# Designing a minibinder against the MGS-like domain of PurH

The target is the MGS-like domain of the bifunctional purine biosynthesis protein PurH from *Burkholderia mallei*.

Target sequence: MIKQALISVSDKTGIVDFAKALSALGVKLLSTGGTAKLLADAGLPVTEVADYTGFPEMLDGRVKTLHPKVHGGILARRDLPEHMQALEAHGIPTIDLLVVNLYPFVQTIAKDDCTLADAIENIDIGGPTMLRSAAKNHRDVTVVV

Starting binder: MKFITKFKGYTYTSYYDEKSKKFYVKIRDKDGKETFEEIDSLEFAKMFLFLAENGENKEIILN

In silico complex, binder last:
């Protein structure tokens, strides 16, 4: 059962209408950055990941979704009581749906004005890491990429 | 946004079309016959959640 979704997309086409419908069906919404602002501006009850974890975004945004409350919610096998008890003991809700786009690194480095510093800072870590956690737990987590 | 899954021998393709700004579902039966219908965002989400929980061979594409 999908109870909570984390939504963080670079392509925002259709995302407000979809997120609004999910919220109307009782799915809780987590989001970050521009996606969180877009959903909040539309009047949706969205929780920013920093507020969800209680841990601020750090290191110029390099650390925001790299937190046990995010990955624990993705990785816990719902069929294993020991996993679910560990989540409950630490106050970690499940994250059942990931709606994420990956920013394509190749398109960044193809720009004529791209510096080495620009290329390095555009290496996305959080999105791919969440996708790897979801792939490891694919039975319990639905992914939209 | 595109979500493709199978359920009870049917293939469901649920998607948002940016040009029309509407949600659609295409249903392909076992014989390859297709029906095509516009749905509102709430019905899209209900079907998405149902298929995500009960479908097979899920393939999700966000455009």

All structures and binding outcomes here are computed, not measured.

## Step 1: Y16F+L42F+F48K

The binder's Tyr16 rests on target Thr13 and Gly14, its Leu42 on Leu25, and its Phe48 on Phe18, Leu97 and Val144. What happens when all three change?

Predicted binding is reduced, and no reliable pose emerges. Burying charged lysine in a hydrophobic patch is a plausible cause, though the mutations cannot be separated.

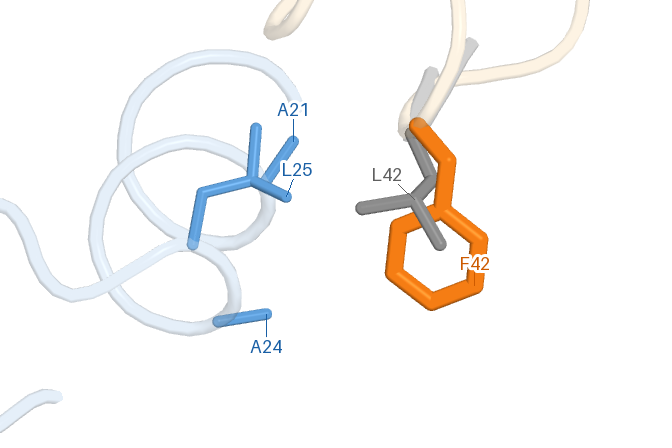
L42F overlaid on the earlier pose near target Ala21, Ala24 and Leu25, with the old side chain gray, the new one orange and target residues blue. These views use one predicted model apiece and draw its polar contacts as dashes; the text counts only contacts that most of the models share.

## Step 2: F23Y+I60T+N63T

Binder Phe23 meets target Asp17, Ile60 meets Val143, and Asn63 grazes Asp11. How does a hydroxyl at each position fare?

The variant scores below the starting design and has no dependable placement. Added polarity may disturb packing, but no single mutation can be blamed.

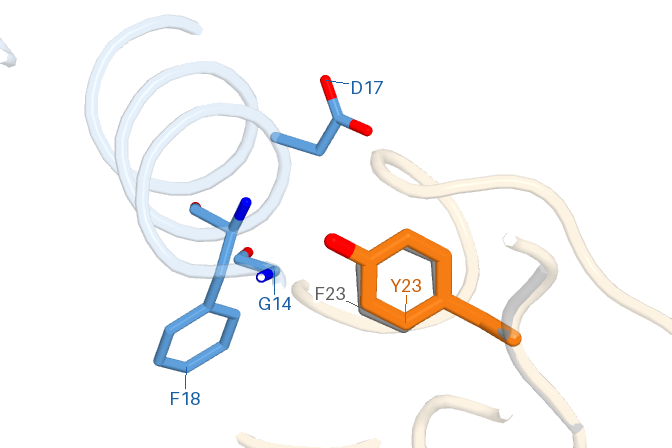
F23Y overlaid on the earlier pose near target Gly14, Asp17 and Phe18.

## Step 3: F3W

Phe3, on the binder's first strand, has no lasting target contact. Does a larger ring matter?

Predicted binding is essentially unchanged. Trp3 brushes target Val144, and binder Met1 now packs there too, apparently to little benefit. The mutation is not kept.

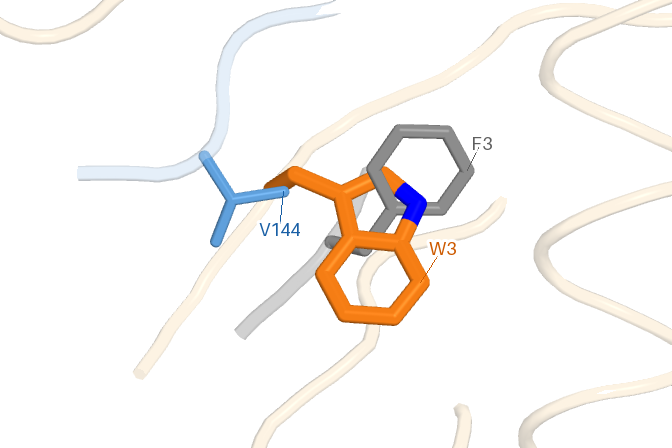
F3W beside target Val144.

## Step 4: L49F

Leu49, on the binder's helix, nestles among target Ile2, Leu22, Leu25 and Val27. How does phenylalanine compare?

It is inferior by the score, and the pose becomes uncertain. Both residues are hydrophobic, so the rigid ring is probably the wrong size or shape for this pocket.

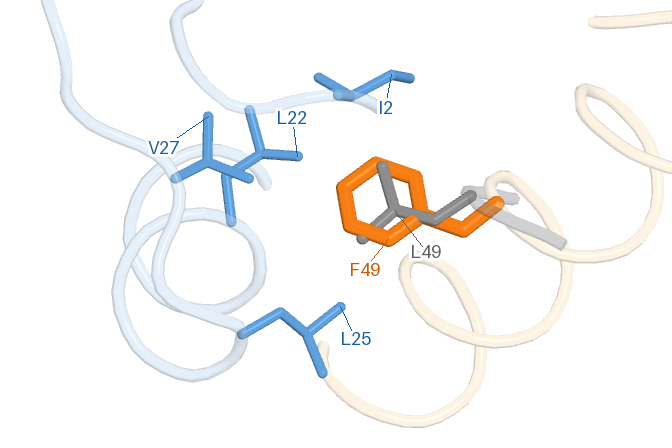
L49F among target Ile2, Leu22, Leu25 and Val27.

## Step 5: L49F+E53Q+N63R

Near Leu49's pocket, binder Glu53 packs against target Met1 and hydrogen-bonds to the Ile2 backbone, while Asn63 grazes Asp11. Do charge changes alter the response to L49F?

The combination again scores below the start, without a trustworthy pose. L49F alone does the same, so we learn little about its companions.

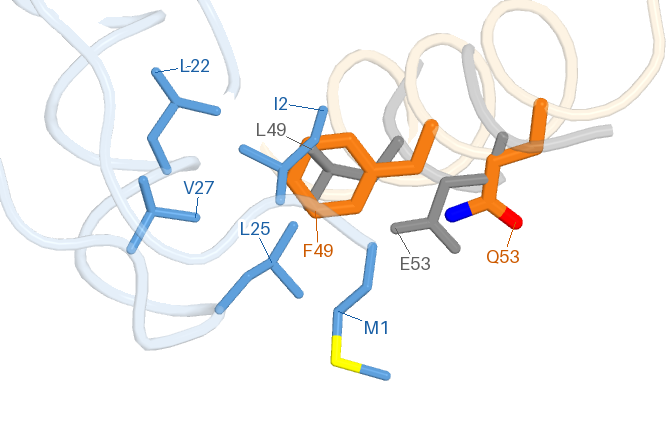
L49F and E53Q near target Met1, Ile2, Leu22, Leu25 and Val27.

## Step 6: F23Y

Binder Phe23, on the third strand, lies against target Asp17. What does tyrosine do by itself?

It is predicted to destabilize the complex, leaving no convincing pose. The extra hydroxyl may be hard to accommodate, and this mutation could suffice to explain step 2.

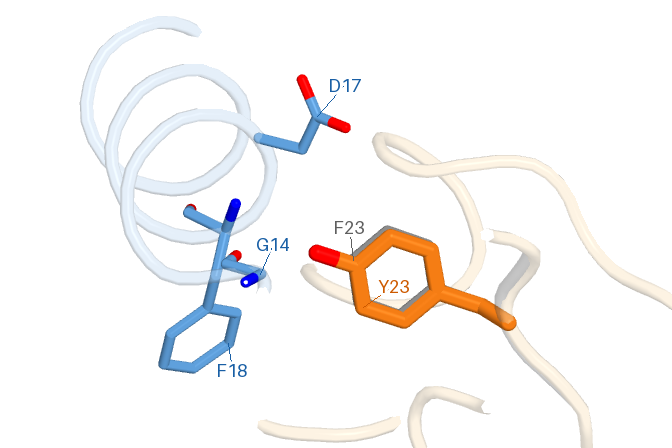
F23Y alone, overlaid on the earlier pose near target Gly14, Asp17 and Phe18.

## Step 7: L62Q

Leu62, on the binder's last strand, packs against target Val145. What if it becomes polar?

The score holds about level. Gln62 still packs on Val145, suggesting that its methylene groups can stand in for leucine. The starting design remains the best design so far.

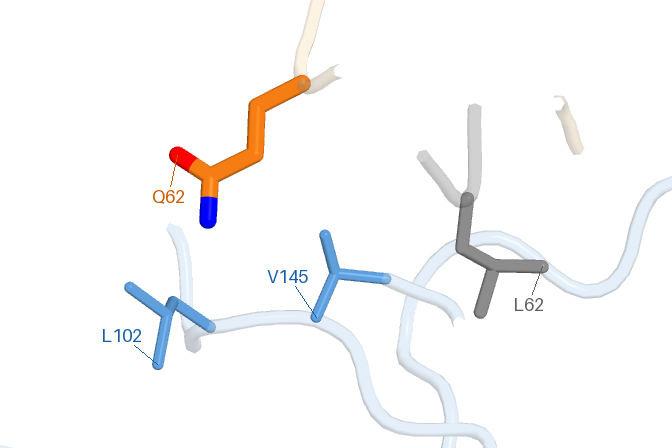
L62Q near target Leu102 and Val145, with the old binder overlaid on the new pose.

## Step 8: L42V

Leu42, on the binder's helix, leans on target Leu25. Does its length matter?

Predicted binding hardly moves. Val42 only skims Ala21 and Leu25, and binder Ser41 loses target Asp17, so these contacts seem to contribute little. Leucine stays.

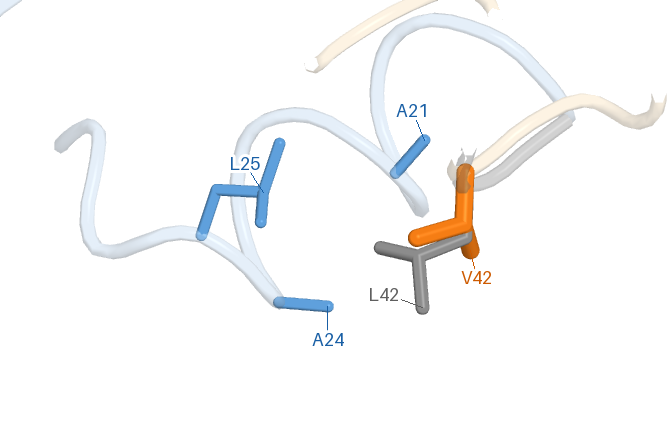
L42V near target Ala21, Ala24 and Leu25.

## Step 9: F23H

Back at binder Phe23, which contacts target Asp17, how does a smaller, polar ring behave?

The two designs score about alike. His23 makes no persistent target contact, while binder Lys58 gains a hydrogen bond to the target's Arg139 backbone. Tyrosine's problem may therefore be length rather than polarity. Phenylalanine stays.

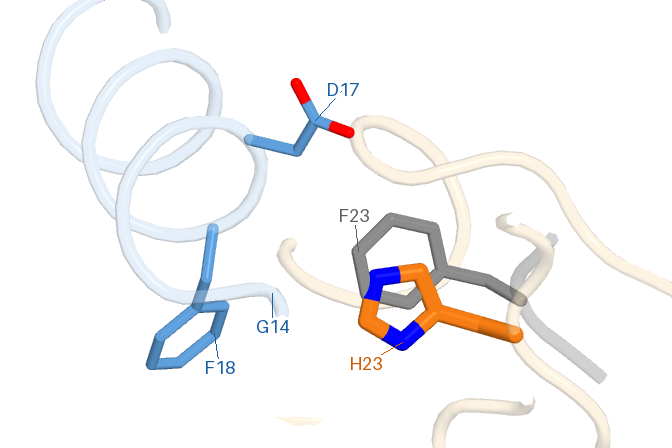
F23H near target Gly14, Asp17 and Phe18.

## Step 10: K46A+E53G+I61V

Binder Lys46 lies on target Leu25, Glu53 holds Met1 and the Ile2 backbone, and Ile61 skims Val145. What comes of shortening all three?

Predicted binding is reduced, with no credible pose. Glycine removes a hydrogen-bonding side chain and may loosen the helix, but the other mutations could also contribute.

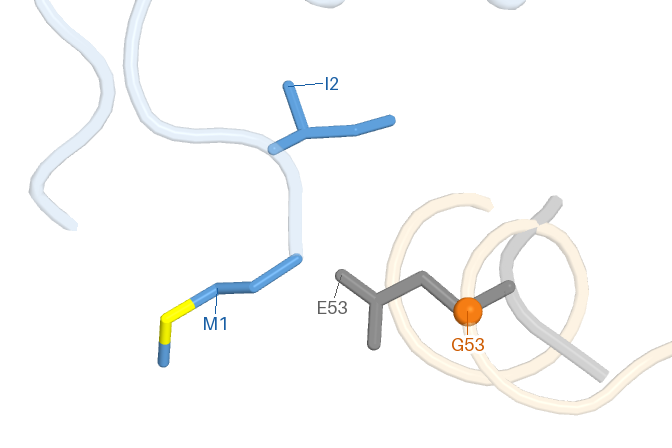
E53G beside target Met1 and Ile2.

## Step 11: E59V

Glu59, on the binder's last strand, makes no stable target contact. Would valine make a difference?

E59V is predicted to stabilize the complex and gives the new best design so far. Val59 only brushes target Val143. However, binder Lys58 now forms a backbone hydrogen bond with Val143, and Ile60 trades its packing on Val143 for backbone bonds to Val143 and Val145. Valine favors β-strands and probably helps this segment pair with the target's strand.

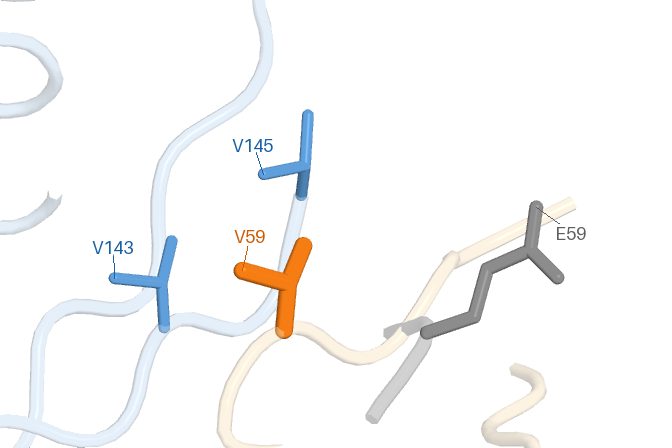
E59V near target Val143 and Val145, with the old binder overlaid on the new pose.

## Step 12: F3W+L51M+L62Q

In this design, binder Phe3 and Leu51 lack steady target contacts, while Leu62 packs on target Val144 and Val145 and pairs with the Val145 backbone. What do these mutations do together?

The variant is far superior by the score, and all three are carried forward. Trp3 packs against target Phe18, Val99 and Val144, and binder Glu53 regains its bond to the Ile2 backbone. Binder Met1 and Phe23 lose contact with Phe18, and neither Met51 nor Gln62 holds the target consistently here. Strand pairing may have positioned tryptophan to reach farther than in step 3, though this step cannot assign credit.

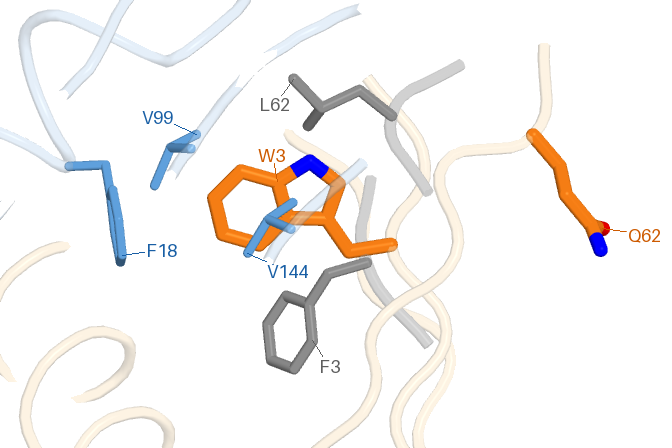
L62Q and F3W with target Phe18, Val99 and Val144, the old binder overlaid on the new pose.

## Step 13: F7Y

Phe7, on the binder's first strand, has no regular contact with the target. Does adding a hydroxyl matter?

Predicted binding is sharply reduced. Tyr7 makes no steady contact either, but binder Trp3 loses target Val99. The contacts explain little, though a disturbance of the binder's own packing is possible.

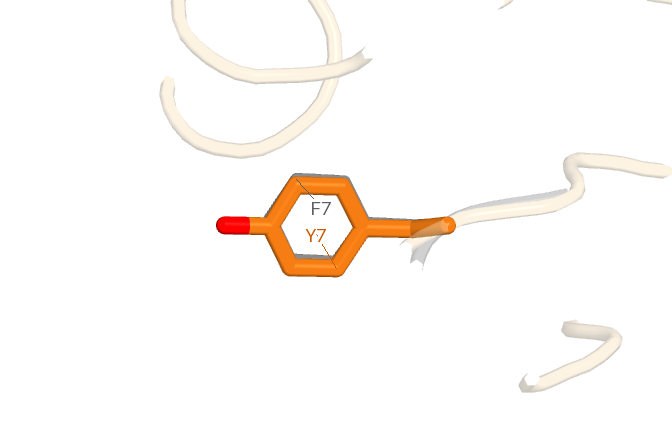
F7Y, with no target residue close enough to draw.

## Step 14: W3F

Binder Trp3 touches target Phe18, Val99 and Val144. What happens if phenylalanine returns?

The reversion scores below the best design so far. Phe3 keeps Phe18 and Val144 but misses Val99, and binder Met1 returns to Phe18. This isolates a contribution from tryptophan, probably its longer reach across the hydrophobic patch.

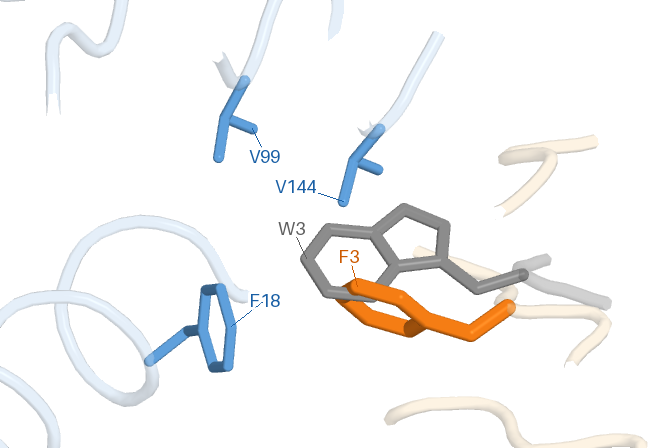
W3F near target Phe18, Val99 and Val144.

## Step 15: K6Y

Lys6, also on the binder's first strand, has no sustained target contact. How does tyrosine fare here?

Predicted binding is improved, making this the best design so far. Tyr6 has no steady contact either, yet binder Lys58 now packs against target Arg139, Val141 and Thr142. The effect seems indirect, perhaps through a firmer binder sheet.

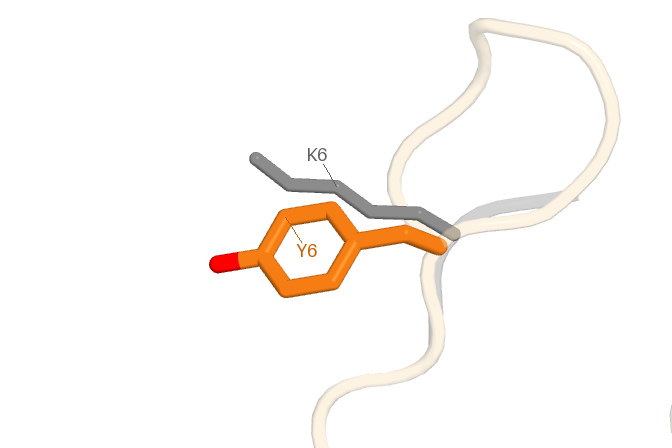
K6Y, with no target residue near enough to show.

## Step 16: F23Y+E53R+V59S

Binder Phe23 now rests on target Phe18, Glu53 engages Met1 and the Ile2 backbone, and Val59 skims Val143 and Val145. How does this trio of replacements perform?

It is far inferior by the score. Tyr23 only grazes target Gly14 and Phe18, Arg53 grazes Met1 without the hydrogen bond, and Ser59 brushes Val143 and Val144. Binder Ile60 loses its backbone bond to Val145, Trp3 loses Val99 and Lys58 loses Val141, despite new packing by Leu42 and Phe48. Serine may weaken the strand, but all three mutations are suspects.

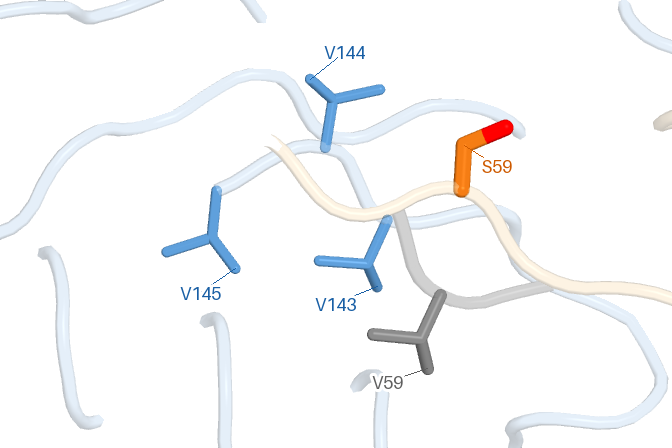
V59S beside target Val143, Val144 and Val145.

## Step 17: E18Q+F48L+V59I

Binder Glu18 touches target Thr13, Phe48 sits against Phe18, Leu97 and Val144, and Val59 lies lightly on Val143 and Val145. What do fairly conservative swaps bring?

They are predicted to destabilize the complex greatly. Leu48 misses Val144, while Gln18 and Ile59 make only glancing contacts. Binder Ala52 gains target Ile2, but Leu49 loses Leu22, and the bonds from Glu53 to Ile2 and Gln62 to Val100 disappear. Leucine may underfill the patch, although its effect is not isolated.

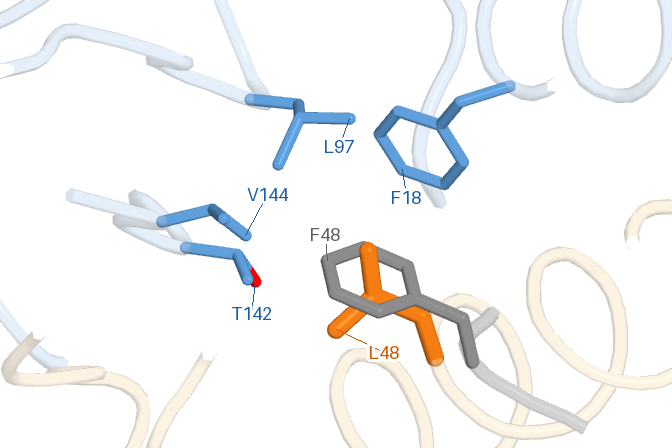
F48L near target Phe18, Leu97, Thr142 and Val144.

## Step 18: L42E+M47D+Q62F

Binder Leu42 contacts target Leu25, and Met47 has no steady partner. Gln62 now hydrogen-bonds to target Asn101 and the Val100 backbone, packs on Val144 and Val145, and pairs with the Val145 backbone. What follows from two acids and a ring?

The variant scores far below the best design so far. Glu42 merely grazes Ala21, and neither Asp47 nor Phe62 holds the target. Binder Met1 gains target Asp11, but Lys58 loses its packing on Arg139, Val141 and Thr142. Phenylalanine cannot supply glutamine's side-chain hydrogen bonds, and aspartate may weaken the helix, so the cause could be shared.

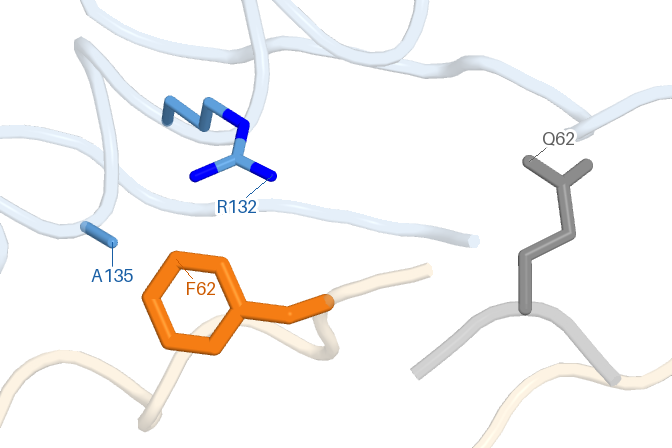
Q62F near target Arg132 and Ala135, with the old binder overlaid on the new pose.

## What the predictions favor

The best design overall comes from step 15 and carries F3W+K6Y+L51M+E59V+L62Q. It scores far above the start, with a confidently predicted interface.

Final binder: MKWITYFKGYTYTSYYDEKSKKFYVKIRDKDGKETFEEIDSLEFAKMFLFMAENGENKVIIQN

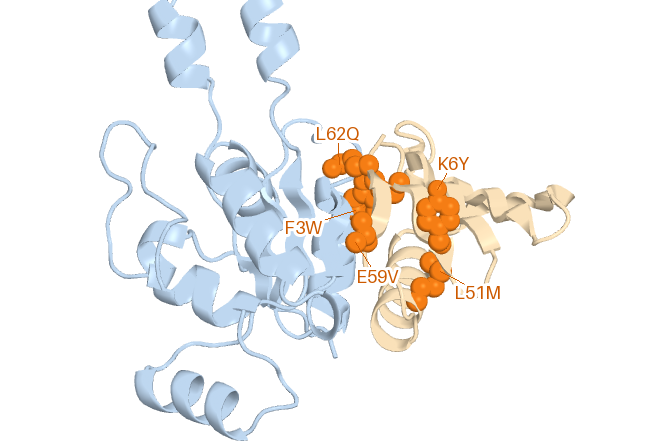
The final complex, with the target pale blue, the binder pale orange and side chains that differ from the start shown as orange spheres.

The predictions favor hydrophobic coverage of the target's helix and neighboring strands. Binder Trp3 and Phe48 cover target Phe18 and Val144, reaching Val99 and Leu97 respectively, while Leu49 fits among Ile2, Leu22 and Leu25. Tryptophan's advantage appears only in designs with the paired strand.

That pairing joins the backbones of binder Lys58, Ile60 and Gln62 to target Val143 and Val145, and is favored by valine at position 59. Around it, the modelled interface uses hydrogen-bonding side chains: binder Gln62 to target Val100 and Asn101, Glu53 to the Ile2 backbone, and Tyr16 to Asp17. Tyrosine at binder position 6 appears to help indirectly.

The predictions argue against phenylalanine at binder position 49 and tyrosine at 7 or 23. Less certainly, since these changes come only in combinations, they also disfavor shrinking or charging Phe48, replacing Glu53 and putting a ring at position 62.